# Mutational analysis of a nanobody designed against a phage tail protein

Target, a phage tail protein from Enterobacteriaceae: MRHFTSNQVDTFLNAFGEPITYGESTFRAILDVRPVVIEGTEGLIEDEETFLSSKSIDISGLNLSIGSQLIVRGTDYTVYRIYNDLSGVIEIYIRVTIAGLIP

Starting binder, a 125-residue nanobody: QVQLVESGGGSVQAGGSLRLSCAASGSISSIRLVGWFRQAPGKEREGVAALTLSINLPYYANSVKGRFTVSLDNAKNTVYLQMNSLKPEDTALYYCAAFKSPRGLYGGGLEADYWGQGTQVTVSA

Backbone model:
Amino acid sequence: MRHFTSNQVDTFLNAFGEPITYGESTFRAILDVRPVVIEGTEGLIEDEETFLSSKSIDISGLNLSIGSQLIVRGTDYTVYRIYNDLSGVIEIYIRVTIAGLIP
Amino acid sequence: QVQLVESGGGSVQAGGSLRLSCAASGSISSIRLVGWFRQAPGKEREGVAALTLSINLPYYANSVKGRFTVSLDNAKNTVYLQMNSLKPEDTALYYCAAFKSPRGLYGGGLEADYWGQGTQVTVSA
């Protein structure tokens, strides 16, 4: 009885997410990239969106907002959109923070 | 409609290796992520590994990290699970599952859009 296996409760989260750092806090999310088509000056342009999927409950106390800076896999990112469809999962859209050019 | 067919299961002694395959066919362009799950008798199904297909990004359960590797062969539409240093506790029925969105993983695999039939892995002491 030297330990409790918290892994039993958290197995799916640990298996399918990575730690994301926000200030002094950490939450787990799944990183993905999806194609999008946007209106450019010369017509439609194919582009990509990088986003994190996370449980809403895991981030509800963090005051995450547009402009928040995250560390993902050792790289600094800035949040530019948050999508919550009230399913219990939230999507956080991010782009790499360019040093010296913080919007 | 997507079909998933697992193969590569079998019996092996502890310390051995096996490679599982999950071959996908049908309308596979909508699949964002493939996950491997396992279920031992009398236990709940658990996630083992997953692969975000767009960026070839793997995720692993802590119990298999460093021993298992998930990978994709785009030419064959097949996801592999390479299992090294197998232990008796890895004995289970292994399933692959396909997801149209990463959100499905938070349902413990129950929200997978497609499932394979499973392949048995047995590791003897």

The site examined on the target comprised an N-terminal loop and helix, the strand from Ala29 to Arg34, and neighbouring strands and loops. Residues were numbered sequentially along each chain, without an antibody numbering scheme. All structures and binding changes were computed, and none was measured. Each trial modified the best design so far, termed the current lead.

## Trial 1: I55L/R103S/L105E/Y106E

These mutations replaced binder Ile55 in CDR2 and Arg103, Leu105 and Tyr106 in CDR3. Their original contacts were unknown because the starting design could not be placed reliably. Together they seemed to enhance predicted affinity, and the variant became the current lead. Leu55 packed against target Leu31, Asp32 and Val33, both glutamates grazed target Tyr83, and Ser103 had no consistent partner. Leucine packing may have helped, but no mutation was tested alone.

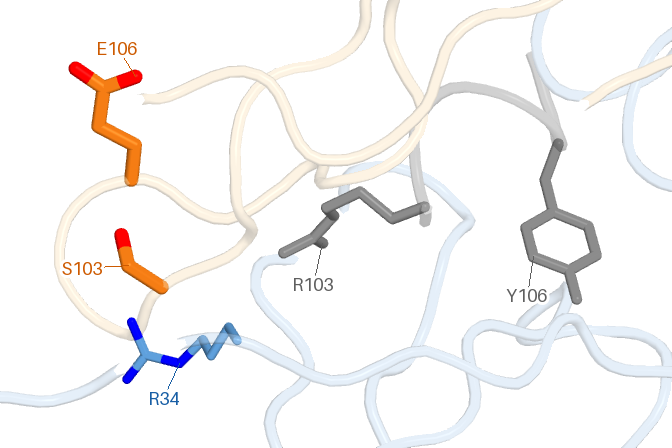
Y106E and R103S near target Arg34, with old side chains in gray, new ones in orange and target residues in blue. Only one of the repeated predictions is pictured each time, with dashes for its possible hydrogen bonds; the text follows the consensus of the predictions, so the two can differ.

## Trial 2: R32Y

Tyrosine replaced CDR1 Arg32, which formed a salt bridge with target Asp32 and rested against target Phe51. The R32Y variant was predicted to engage the target far less strongly than the current lead did, and was discarded. No reliable binding mode emerged, probably because a neutral ring could not replace the charge pairing.

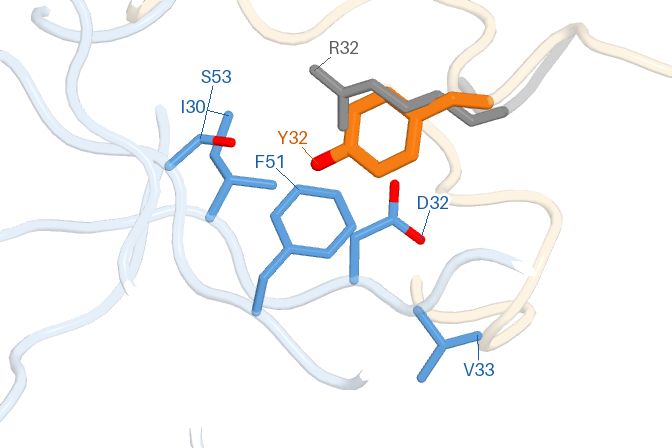
R32Y with target Ile30, Asp32 and Phe51.

## Trial 3: E111K

This mutation reversed the charge of CDR3 Glu111, which lay against target Val9. Following E111K, the binder was expected to bind more tightly, and the mutation was kept. Lys111 contacted target Thr5, while binder Phe37 gained target Thr11 and binder Trp115 lost target Phe4. A positive charge may have suited this acidic target, although no new salt bridge appeared in this model.

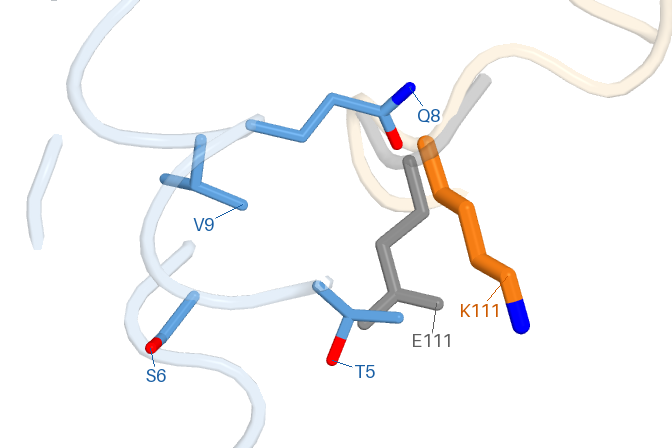
E111K with target Thr5, Ser6, Gln8 and Val9.

## Trial 4: R32G/T52D/S54G/E106Q

Before these mutations, binder Arg32 and Thr52 both engaged target Asp32, binder Ser54 brushed target Val33, and binder Glu106 brushed target Arg34 and Tyr83. The set seemed to diminish computed affinity sharply and was rejected. The variant could not be positioned with confidence. Losing the salt bridge while placing a carboxylate beside target Asp32 was a plausible cause, though the effects were not separated.

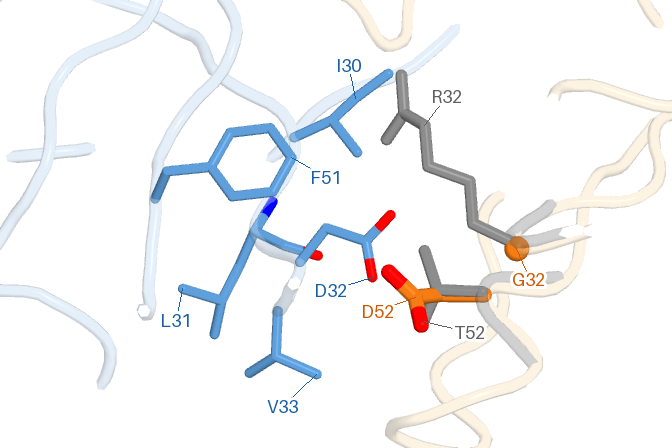
T52D and R32G with target Leu31, Asp32 and Val33.

## Trial 5: L57R

Arginine replaced CDR2 Leu57, which packed against target Leu31 and Arg73. In the model, this variant engaged the target less strongly than the current lead did, so leucine stayed. Arg57 formed a salt bridge with target Glu18, but no longer packed against target Leu31 and sat close to the positive Arg73. Repulsion and lost nonpolar contact probably outweighed the new ion pair.

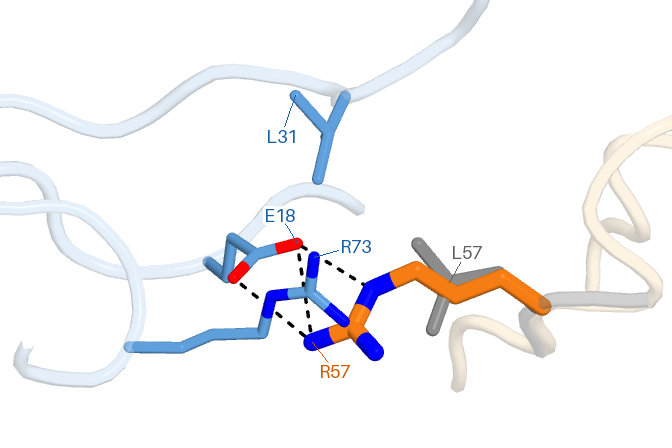
L57R with target Glu18, Leu31 and Arg73.

## Trial 6: S101K

CDR3 Ser101, in marginal contact with target Pro35, became lysine. Following S101K, the binder was predicted to bind about as tightly as the current lead, which was retained. Lys101 likewise only grazed that proline, and binder Arg32 added packing against target Asp32. The longer side chain apparently found no useful partner.

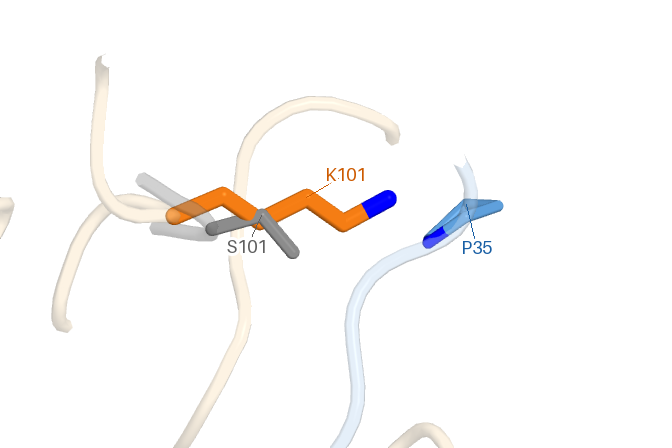
S101K with target Pro35.

## Trial 7: G104L

Leucine replaced CDR3 Gly104, which lightly touched target Arg34. G104L seemed to diminish predicted affinity and was dropped. Leu104 made packing contact and a backbone hydrogen bond with target Tyr83, but the binder shifted and its Gly108 lost a backbone hydrogen bond to target Glu91. Accommodating the side chain may have cost more than the new contacts returned.

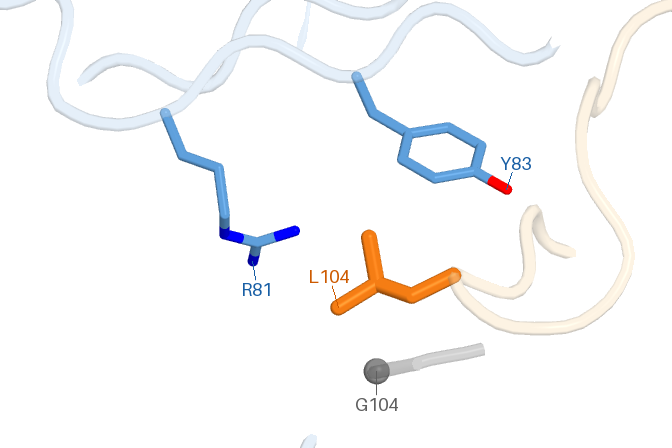
G104L with target Arg81 and Tyr83.

## Trial 8: L57P

Binder Leu57, lying against target Leu31 and Arg73, was changed to proline. The L57P variant was computed to engage the target far less strongly than the current lead did, and was set aside. It had no dependable pose. Proline lacks both leucine's reach and a backbone NH, so it may have removed packing and distorted CDR2.

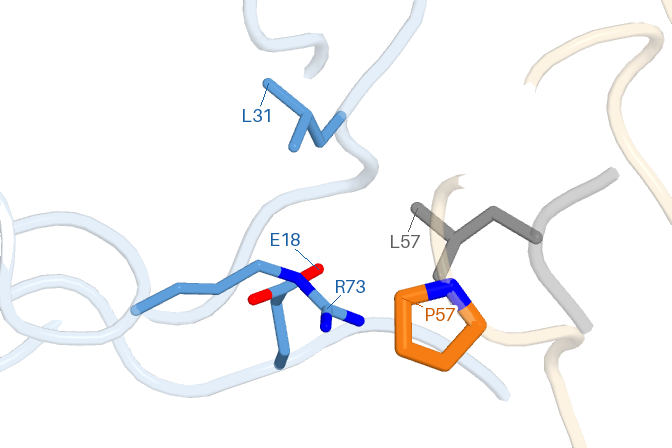
L57P with target Glu18, Leu31 and Arg73.

## Trial 9: L55F

Phenylalanine replaced binder Leu55, which covered target Leu31, Asp32 and Val33. Following L55F, the binder was expected to bind much less tightly, and leucine was retained. No well-defined complex resulted, suggesting that hydrophobicity was insufficient and the larger, rigid ring fitted this strand poorly.

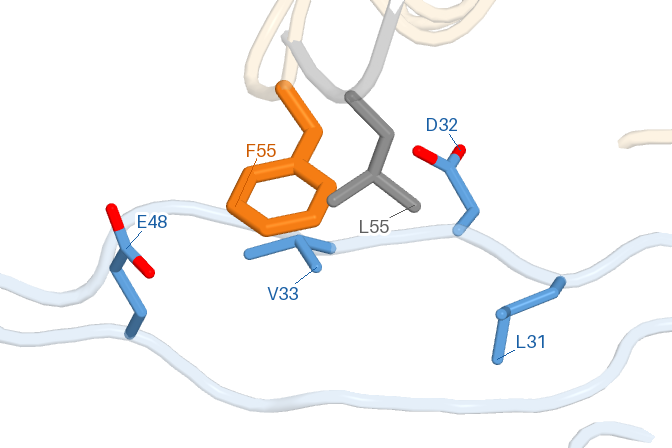
L55F with target Leu31, Asp32, Val33 and Glu48.

## Trial 10: V34Q

CDR1 Val34, which had no persistent target contact, became glutamine. V34Q seemed to enhance predicted affinity greatly and was carried forward. Gln34 only brushed target Phe12, but the pose shifted, bringing binder Leu33, Lys111 and Trp115 against target Ile30, Val9 and Thr11, respectively. Binder Pro102 left target Arg34, and binder Gly108 and Gly109 lost backbone hydrogen bonds to target Glu91. The benefit was probably indirect, arising from better seating on the helix and strand.

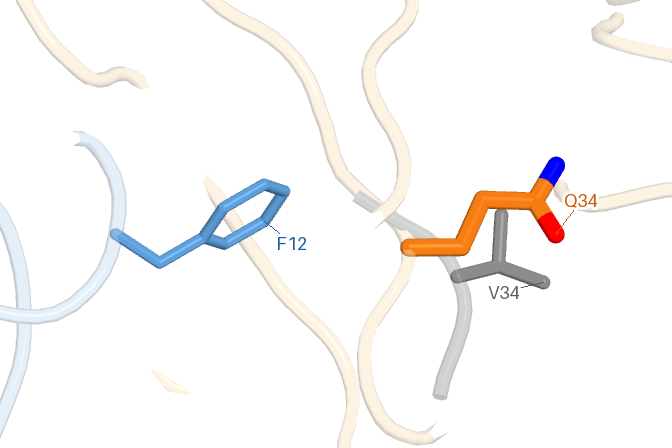
V34Q with target Phe12.

## Trial 11: L33M/A98V/G104E/G108A

Of the binder residues mutated, CDR1 Leu33 packed against target Phe12 and Ile30, while CDR3 Ala98, Gly104 and Gly108 grazed target Phe12, Arg34 and Asp85, respectively. The variant was predicted to engage the target about as strongly as the current lead did, and was not adopted. Met33, Val98 and Ala108 preserved those contacts, whereas Glu104 had no stable partner. Conserved nonpolar packing could account for the result.

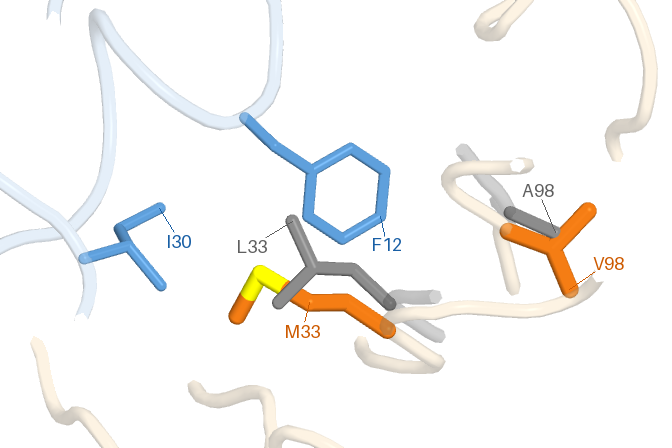
L33M and A98V with target Phe12 and Ile30.

## Trial 12: L110I

Isoleucine replaced CDR3 Leu110, which made no sustained contact with the target. Following L110I, the binder was expected to bind less tightly, and the mutation was dropped. Ile110 made none either, so the contacts did not explain the loss.

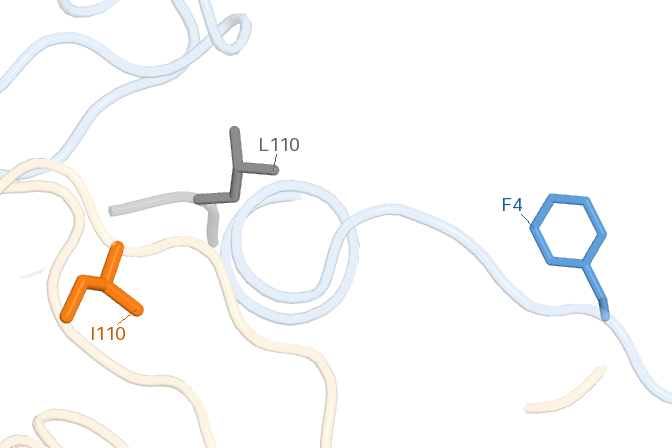
L110I with target Phe4.

## Trial 13: D113T

CDR3 Asp113, in slight contact with target Gln8 and Thr11, became threonine. D113T seemed to enhance computed affinity substantially, and the variant became the current lead. Thr113 formed a backbone-to-backbone hydrogen bond with target Ser6 and a hydrogen bond to the backbone of target Gln8. As the pose shifted, binder Phe99 reached target Val9, and target Arg34 gained packing from binder Arg32 and a backbone hydrogen bond from binder Ser101. A neutral side chain, cheaper to desolvate than aspartate, may have allowed this closer fit.

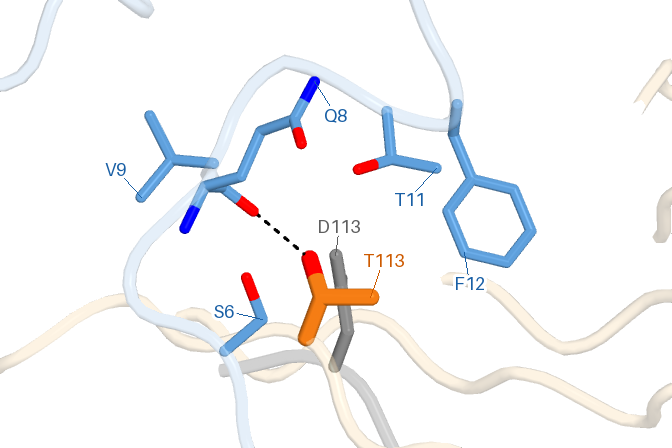
D113T with target Ser6, Gln8, Val9 and Thr11.

## Trial 14: G107V

Valine replaced CDR3 Gly107, which lacked a regular target partner. In the model, the variant engaged the target about as strongly as the current lead did, and glycine stayed. Val107 also remained off the interface, which probably explained the tolerance.

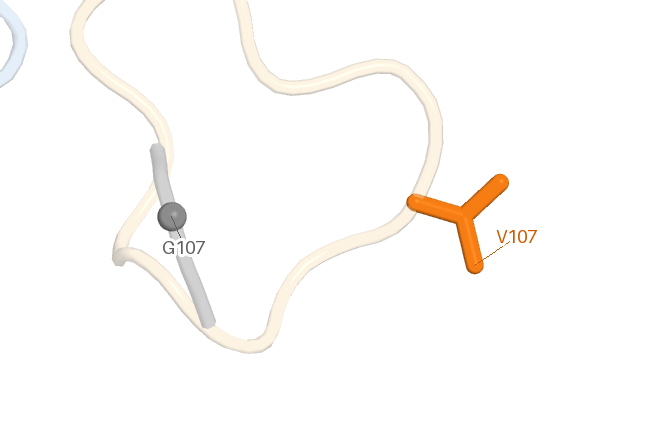
G107V, with no target residue near enough to be drawn.

## Trial 15: F99Y

This mutation added a hydroxyl to CDR3 Phe99, which rested on target Val9 and Phe12. Following F99Y, the binder was predicted to bind about as tightly as the current lead, which remained unchanged. Tyr99 kept both contacts, suggesting that the shared ring supplied the useful packing.

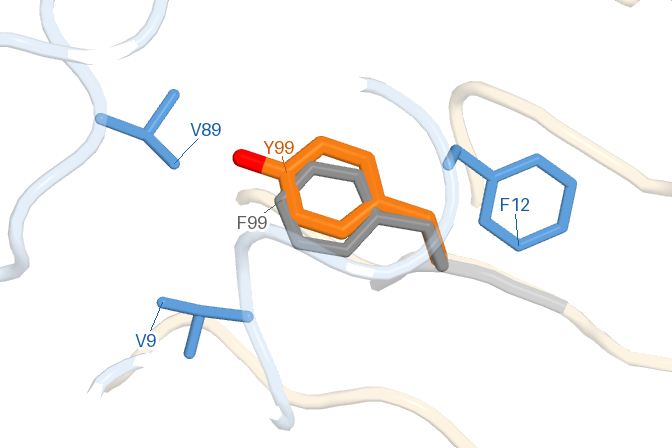
F99Y with target Val9, Phe12 and Val89.

## Trial 16: L55P

Proline replaced binder Leu55, still seated on target Leu31, Asp32 and Val33. L55P seemed to diminish predicted affinity severely and was rejected. The binder could no longer be placed reliably. Together with L55F, this suggested a need for leucine's size and shape, although proline may also have strained the loop.

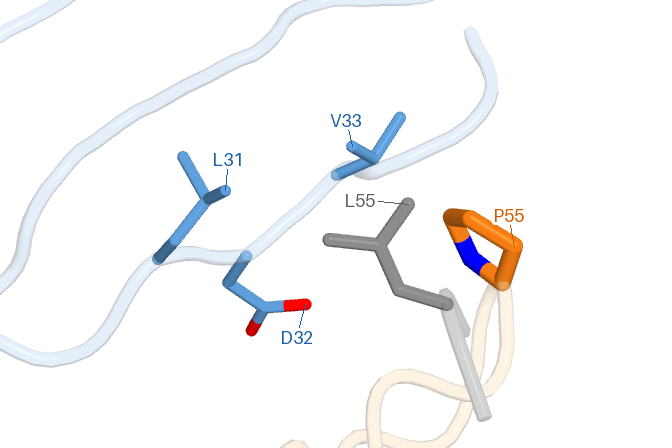
L55P with target Leu31, Asp32 and Val33.

## Trial 17: Y59D

Aspartate replaced CDR2 Tyr59, which packed against target Phe16, Gly17, Glu18 and Ile30 and hydrogen-bonded to target Glu18 and the Leu31 backbone. The variant was computed to engage the target far less strongly than the current lead did, and was discarded. In a different pose, Asp59 contacted target Arg95, Thr97 and Ile98, with a salt bridge to Arg95 and a hydrogen bond to the Ile98 backbone. Loss of the ring and repulsion from target Glu18 probably disfavoured the original arrangement.

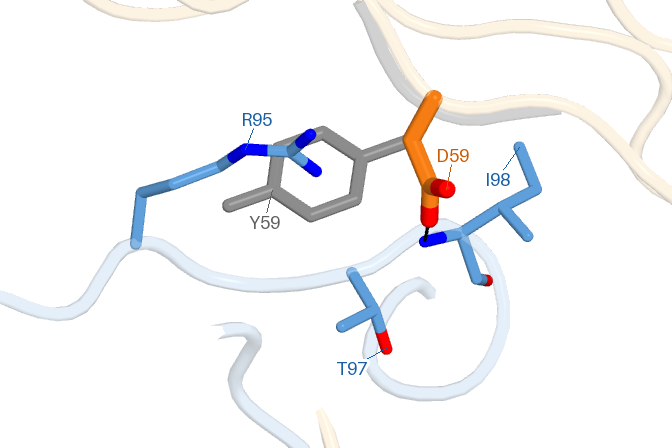
Y59D with target Arg95, Thr97 and Ile98.

## Trial 18: A97F/E105F/A112S/Y114W

Among these CDR3 residues, Ala97 packed against target Phe12, Glu105 had no stable contact, Ala112 grazed target Ser6 and Val9, and Tyr114 lay on target Thr5. Following the mutations, the binder was expected to bind much less tightly, and none was kept.

Phe97 contacted target Phe12 and Phe16, Ser112 brushed target Val9, and Phe105 and Trp114 lacked partners. The binder shifted, separating its Ala50 from target Phe12 and its Phe99 from target Val9, and breaking its Thr52 hydrogen bond to target Leu31. Crowding by Phe97 was a possible cause but was not isolated.

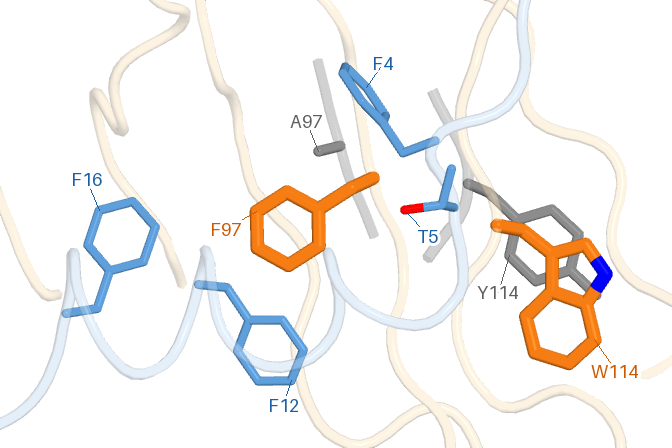
A97F and Y114W with target Phe4, Thr5, Phe12 and Phe16.

## Trial 19: S54M/G108R/K111L/Y114D

Beforehand, binder Ser54 and Tyr114 contacted target Val33 and Thr5, respectively, and binder Gly108 grazed target Tyr83. Binder Lys111 lay against target Val9 and Val89 and formed a salt bridge with target Asp85. The set seemed to diminish modelled affinity and was not kept.

Met54 contacted target Val33 and Pro35, Leu111 retained only target Val9, and Arg108 and Asp114 had no consistent contacts. In the shifted pose, binder Arg32 traded target Arg34 for Phe51, and both it and binder Thr52 lost hydrogen bonds to the target backbone. These losses and the missing salt bridge may each have contributed.

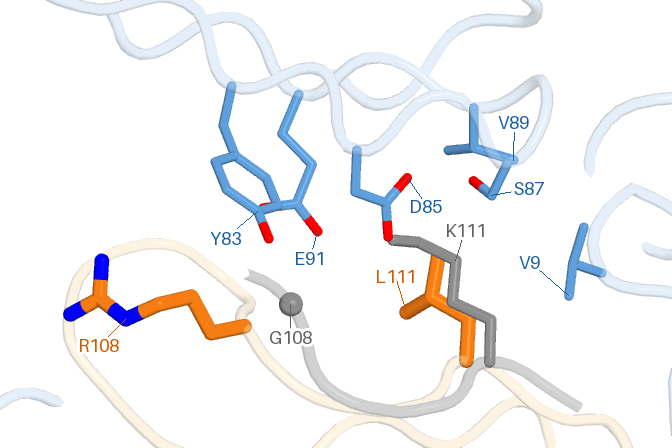
K111L and G108R with target Val9, Tyr83, Asp85 and Val89.

## Final design and interface preferences

The best design, obtained in trial 13, carried V34Q/I55L/R103S/L105E/Y106E/E111K/D113T. It had a confidently modelled interface and was predicted to bind far more strongly than the starting binder.

Final sequence: QVQLVESGGGSVQAGGSLRLSCAASGSISSIRLQGWFRQAPGKEREGVAALTLSLNLPYYANSVKGRFTVSLDNAKNTVYLQMNSLKPEDTALYYCAAFKSPSGEEGGGLKATYWGQGTQVTVSA

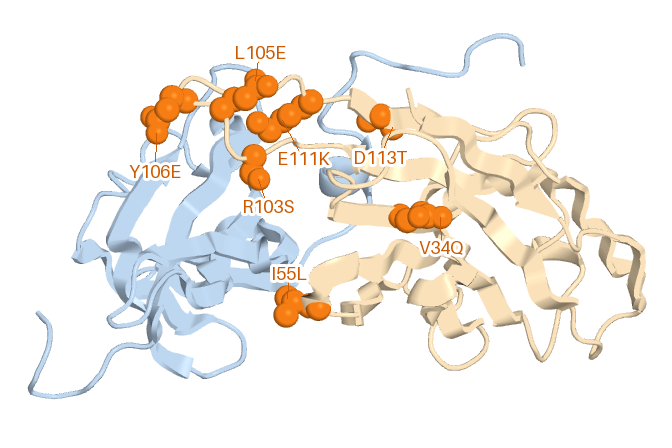
The final complex, with the target in pale blue, the binder in pale orange and side chains differing from the start as orange spheres.

Along the target's Ile30–Arg34 strand, the predictions favoured a binder with Arg32 to pair with target Asp32, leucines at 55 and 57 for nonpolar packing, and Tyr59 for both aromatic contact and hydrogen bonding. Small polar binder residues, Thr52 and Ser101, added hydrogen bonds. Target Phe12 and its helix were covered by binder Leu33, Phe37, Ala50, Ala97 and Phe99, with tyrosine tolerated at 99 and glutamine preferred to valine at 34. Neutral binder Thr113 suited the target's N-terminal loop, while Lys111 offered an aliphatic stem to target Val9 and Val89 and a positive charge to target Asp85.

The predictions argued against removing the binder's charge at 32, placing proline at 55 or 57, and introducing phenylalanine at 55, arginine at 57 or aspartate at 59. Leucine at 104 and isoleucine at 110 were also disfavoured, whereas an acid at 52 and bulk at 97 were suspect only from combined mutations. Overall, the models favoured a close fit across both helix and strand over new contacts gained at the expense of existing ones.